Reading a nanobody interface on ThiS, mutation by mutation

A glutamate on a β-strand marks this site on ThiS, a thiamine biosynthesis protein from Gammaproteobacteria. The binder is a nanobody of 122 residues with three binding loops, CDR1, CDR2 and CDR3. Every structure and binding outcome here is computed, and none is a laboratory measurement.

Target sequence: MATVAQIYINGESQQLESNVTLAHLLNELGLAGKRLAVELNQEIVPRSTYAEVVLEADDRIEIVQAIGGG

Starting nanobody: QVQLVETGGGLVQAGGSLRLSCAASGNDIIVLTMGWYRQAPGKQRELVAAISRSGNAKYADSVQGRFTISRDNAKNAVYLQMNSLTPEDTAVYFCNALAFLLDADGEVDDYWGQGTQVTVSS

Residues are numbered sequentially along each chain, not by an antibody scheme. The glutamate is target E39, and the site also includes E62 and V64 in strands and R35, Q42, I44, R60 and A66 in loops. The starting nanobody has no reliable modelled placement on ThiS, and each trial mutates the best design so far.

Trial 1. What does F100R do in CDR3? Prediction: computed binding goes down. Arginine replaces an aromatic ring with a flexible, positively charged chain. Neither version settles convincingly on the target, so contacts cannot explain the difference, and the starting design stays.

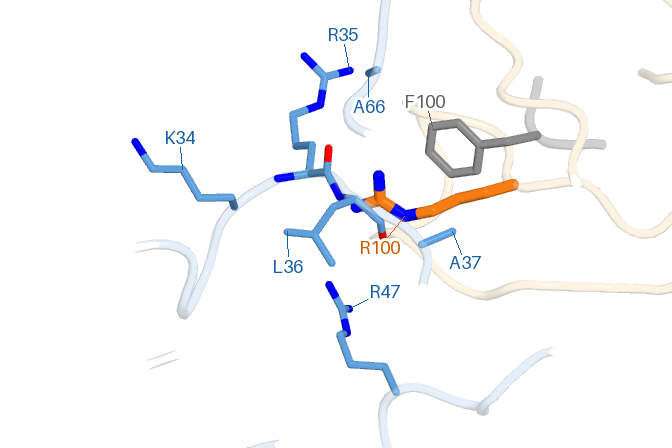
F100R near target R35, A37 and A66, with the old side chain in gray, the new one in orange and target residues in blue. Each close-up shows one of several predicted models, with close polar atoms joined by dashes; the text counts only contacts that most of the models share.

Trial 2. How does N56Y fare in CDR2? Prediction: a gain, and this becomes the best design so far. The nanobody now has a credible placement, in which the backbone of Y56 hydrogen-bonds to target Q42 and the residue rests against target R60. A broad ring may suit arginine's flat charged group better than the short asparagine does.

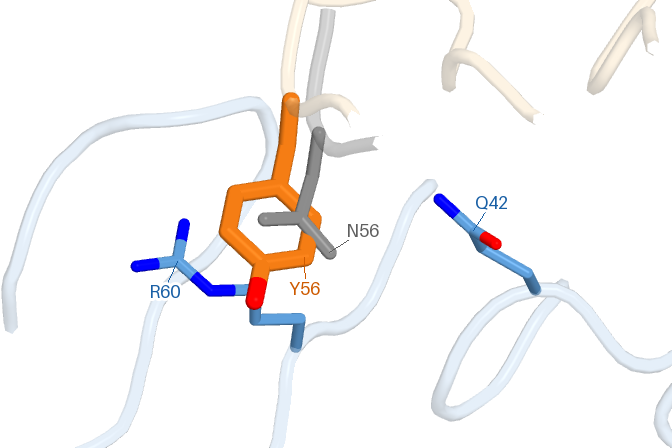
N56Y with target Q42 and R60.

Trial 3. What if CDR3 takes L101N/L102V? Prediction: little change, and the pair is not kept. Both leucines make backbone hydrogen bonds to target R35. N101 only grazes that residue, while V102 keeps its bond but gives up packing on target A66. Binder F100 also loses its packing on R35, so these particular contacts appear dispensable.

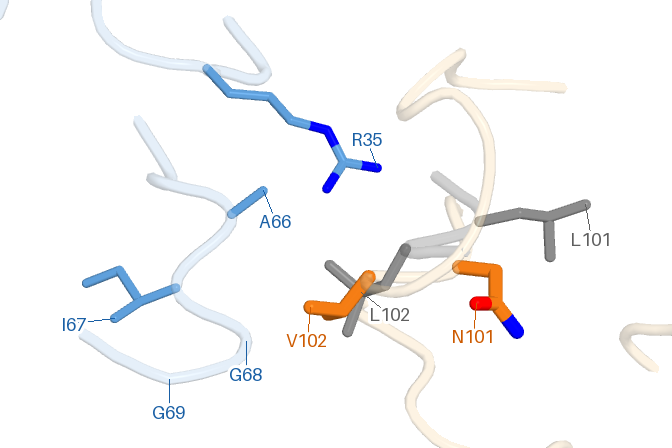
L101N/L102V beside target R35, A66 and I67.

Trial 4. What follows from T33K/Y56D, spanning CDR1 and CDR2? Prediction: a large loss. Binder T33 hydrogen-bonds to target E39 through both backbone and side chain and lies against target Q42, while Y56 meets Q42 and R60. The variant has no dependable placement. Charges that look complementary to E39 and R60 evidently do not ensure a fit, though the two mutations' effects cannot be separated.

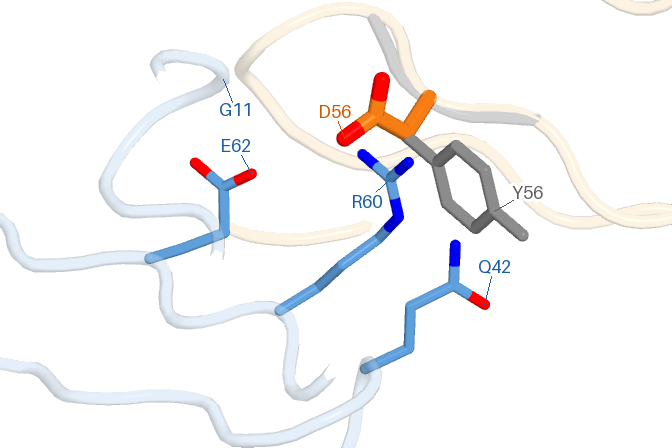
Y56D laid onto the earlier design's pose, near target Q42, R60 and E62.

Trial 5. What happens with Y56G? Prediction: computed binding falls sharply. Glycine could in principle keep the backbone bond to target Q42, but it has no side chain to lay against R60, and the nanobody's position becomes uncertain. The missing ring is a likely cause, perhaps along with a more flexible loop.

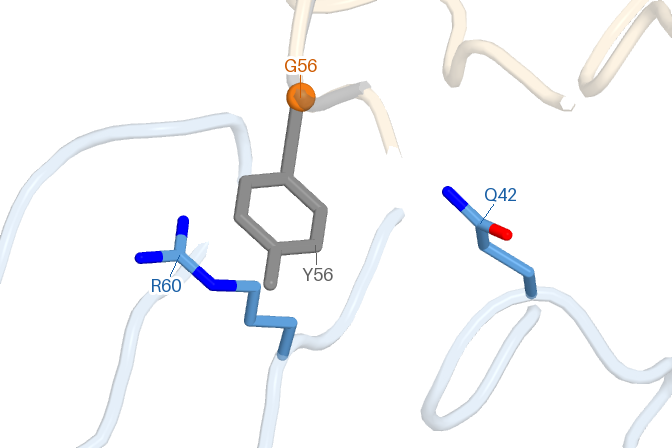
Y56G laid onto the earlier design's pose, with target Q42 and R60.

Trial 6. How does CDR2 respond to S54T/Y56S? Prediction: the loss is large. Beforehand, binder S54 hydrogen-bonds to target E62 and sits against N10; afterwards, no clear binding arrangement emerges. Threonine keeps a hydroxyl but adds a methyl, and serine removes the ring beside target R60. Given Y56G, losing the ring could suffice, so the effect of S54T remains unknown.

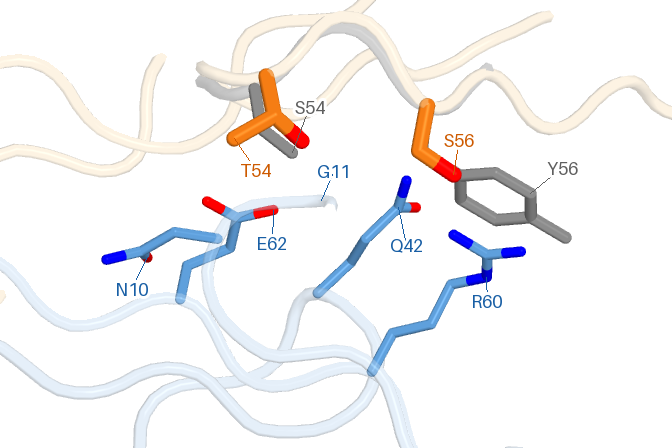
S54T/Y56S laid onto the earlier design's pose, among target N10, Q42, R60 and E62.

Trial 7. What is the effect of S52L in the same loop? Prediction: computed binding goes down. Binder S52 nestles against target E62 and hydrogen-bonds to it, whereas the leucine variant cannot be placed reliably. A small hydroxyl probably suits this carboxylate better than a bulkier hydrocarbon that cannot donate a hydrogen bond.

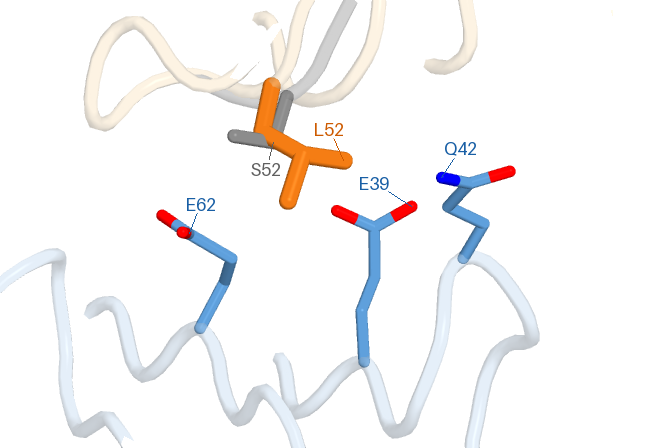
S52L with target E39, Q42 and E62.

Trial 8. What does I30V do in CDR1? Prediction: essentially no change, so isoleucine stays. Binder I30 touches both V64 and A66 of the target. Valine, one carbon smaller, keeps only the V64 contact, which suggests that the extra reach matters little.

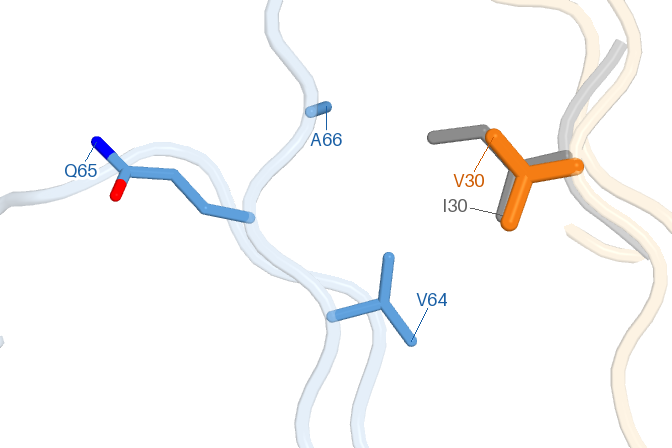
I30V beside target V64, Q65 and A66.

Trial 9. What comes of S54N in CDR2? Prediction: a steep drop in computed binding. Serine fits against target N10 while bonding to E62, but with asparagine the complex has no trustworthy arrangement. Asparagine can also form hydrogen bonds, so polarity alone seems insufficient, and size or geometry probably matters.

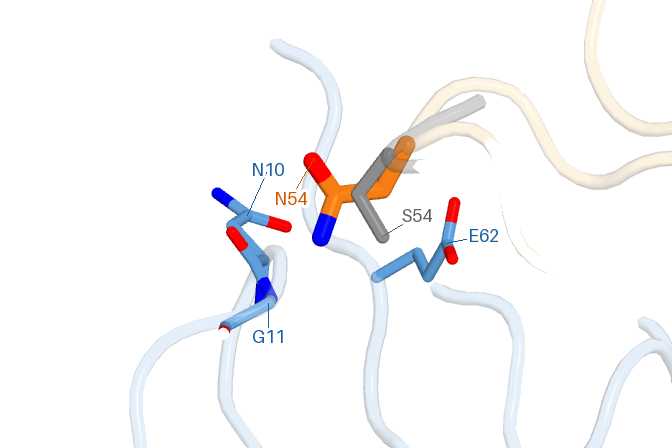
S54N with target N10, G11 and E62.

Trial 10. How does Y56H/F100S compare? Prediction: about level, and neither mutation is carried forward. H56 preserves the backbone bond to target Q42 and the packing on R60, consistent with one aromatic ring standing in for another. In CDR3, S100 gives up phenylalanine's contacts with target R35 and A66 and only brushes A37. Both changes may be tolerated, or their effects may offset each other.

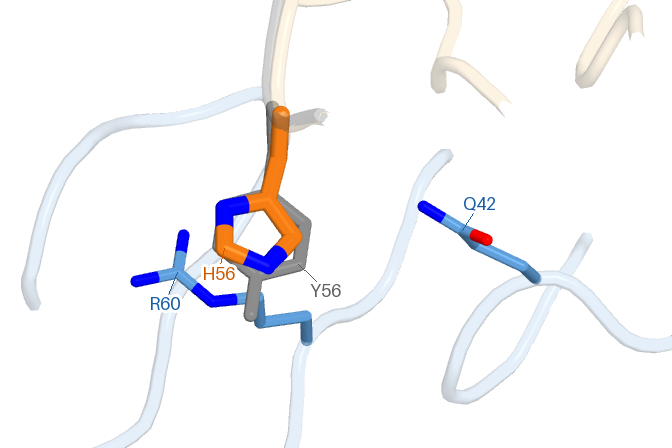
Y56H with target Q42 and R60.

Trial 11. What happens when CDR3 takes L98R/D105G? Prediction: computed binding goes up, and both mutations join N56Y in the best design so far. L98 simply lies against target I44. R98 keeps that contact and adds a salt bridge with target E39 and a hydrogen bond to the backbone of Q42. G105 makes a backbone bond to target R35, which D105 scarcely reaches.

Elsewhere, binder F100 loses its packing on R35, binder A104 its backbone bond to R35, and binder V108 its contact with target A37. Arginine's hydrocarbon stem and charged tip plausibly suit a place where isoleucine and glutamate meet, but neither mutation is tested alone.

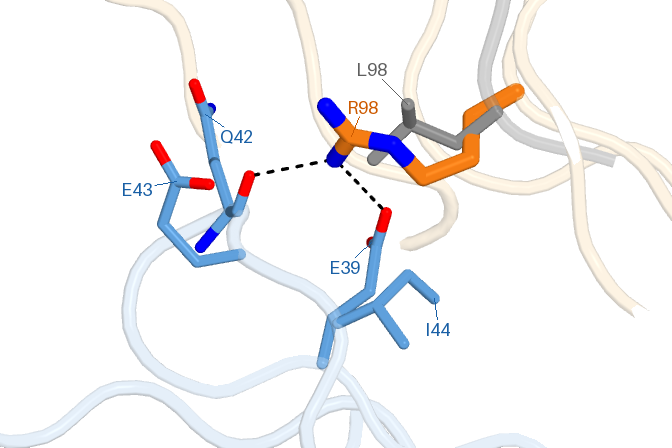
L98R among target E39, Q42, E43 and I44.

Trial 12. What about L102A/E107D, also in CDR3? Prediction: no appreciable shift, and the pair is set aside. Alanine loses leucine's packing on target A66 and merely skims I67 and G68. Neither acidic residue at binder position 107 holds a lasting target contact. These side chains seem to contribute little.

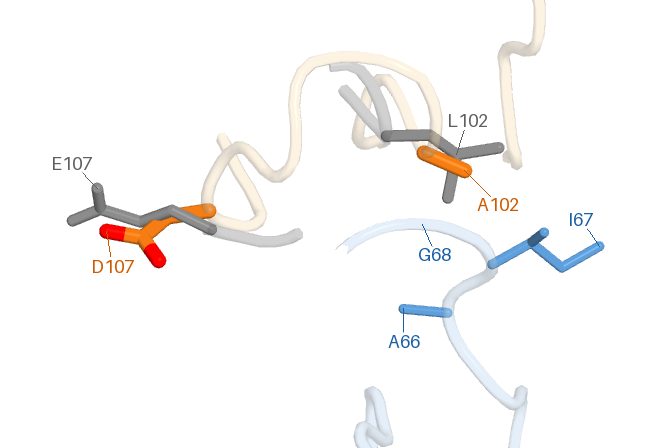
L102A/E107D with target A66, I67 and G68.

Trial 13. How does Y56M fare in CDR2? Prediction: a large loss. Methionine keeps the backbone bond to target Q42 and the contact with R60, and even adds packing on Q42, while binder V108 regains target A37. The contacts do not explain the result. A preference for a flat, rigid ring would fit all the variants at position 56, but remains an inference.

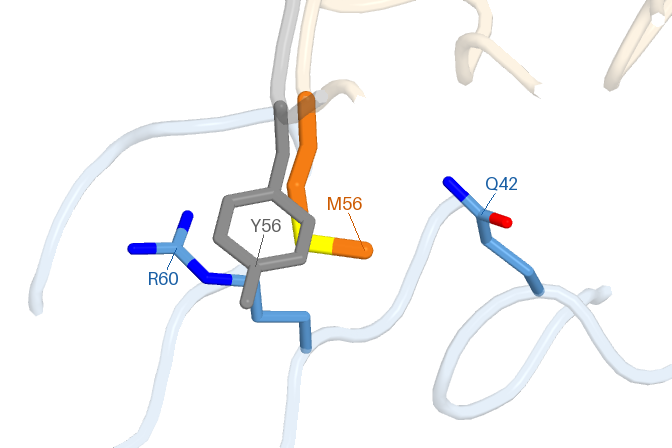
Y56M beside target Q42 and R60.

Trial 14. What does D103Q do in CDR3? Prediction: computed binding holds steady, and aspartate is retained. D103 has only a glancing contact with target G70, and Q103 an equally faint one with target R35. The negative charge appears unimportant at this edge of the interface.

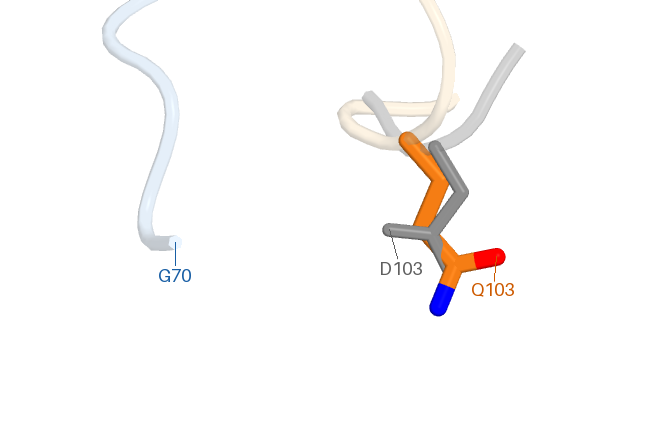
D103Q with target G70.

Trial 15. What results from A50Q/D103Q? Prediction: much the same computed binding, so the pair is not adopted. In CDR2, A50 hardly reaches target Q42, whereas Q50 presses against it and forms a hydrogen bond. Binder K58 loses its own contact with Q42, so one interaction may simply replace another. Q103 again only grazes target R35.

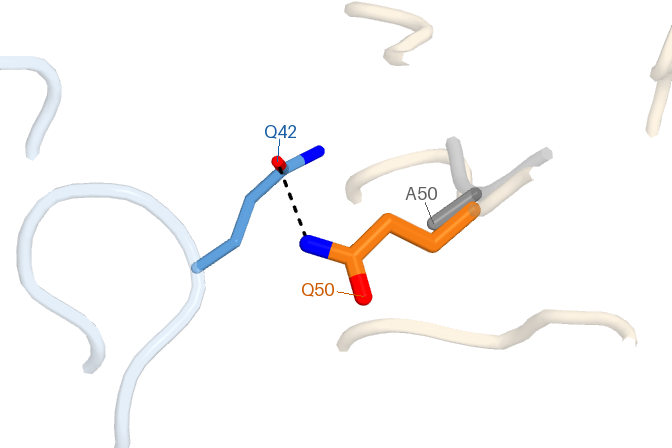
A50Q beside target Q42.

Trial 16. What is the effect of F100L in CDR3? Prediction: a large gain, and the mutation is kept. Phenylalanine lies against target A37 and A66, while leucine keeps only A66, so the contacts alone do not account for the improvement. A smaller hydrophobic side chain may sit more comfortably in this loop. That would be compatible with the loss for charged arginine and the level result for serine, although those variants differ at other positions too.

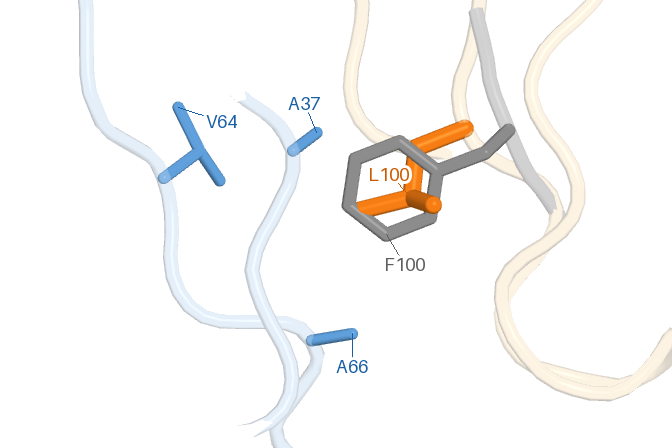
F100L with target A37, V64 and A66.

The best design overall carries N56Y/L98R/F100L/D105G. It shows a large predicted gain over the start, and its interface is modelled with moderate confidence.

Final nanobody: QVQLVETGGGLVQAGGSLRLSCAASGNDIIVLTMGWYRQAPGKQRELVAAISRSGYAKYADSVQGRFTISRDNAKNAVYLQMNSLTPEDTAVYFCNARALLLDAGGEVDDYWGQGTQVTVSS

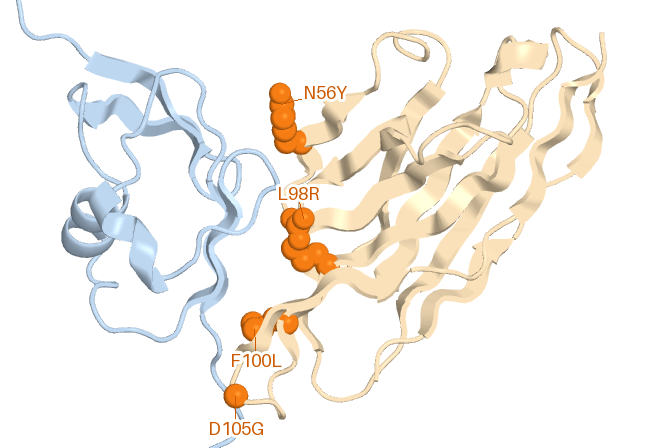
The whole final complex, with the target in pale blue, the binder in pale orange and the side chains that differ from the start as orange spheres.

Against ThiS, the predictions favor small hydroxyl side chains facing the strand glutamates: binder S52 and S54 at target E62, and T33 at target E39, though T33 is never changed alone. They favor an aromatic ring at binder position 56, resting on target R60 while the backbone bonds to Q42. In CDR3, they favor leucine at 100 against target A66, along with the pairing of R98, which links target E39, Q42 and I44, and G105, whose backbone reaches R35.

Hydrophobic contacts complete the modelled interface, with binder I30 and L32 on target V64, L102 on A66 and V108 on I44. Positions 30 and 102 tolerate the smaller side chains tried, and the changes at 50, 101, 103 and 107 bring no predicted advantage. The predictions argue against leucine at 52, asparagine at 54, arginine at 100 and removing the ring at 56, even when its replacement appears to keep the same contacts.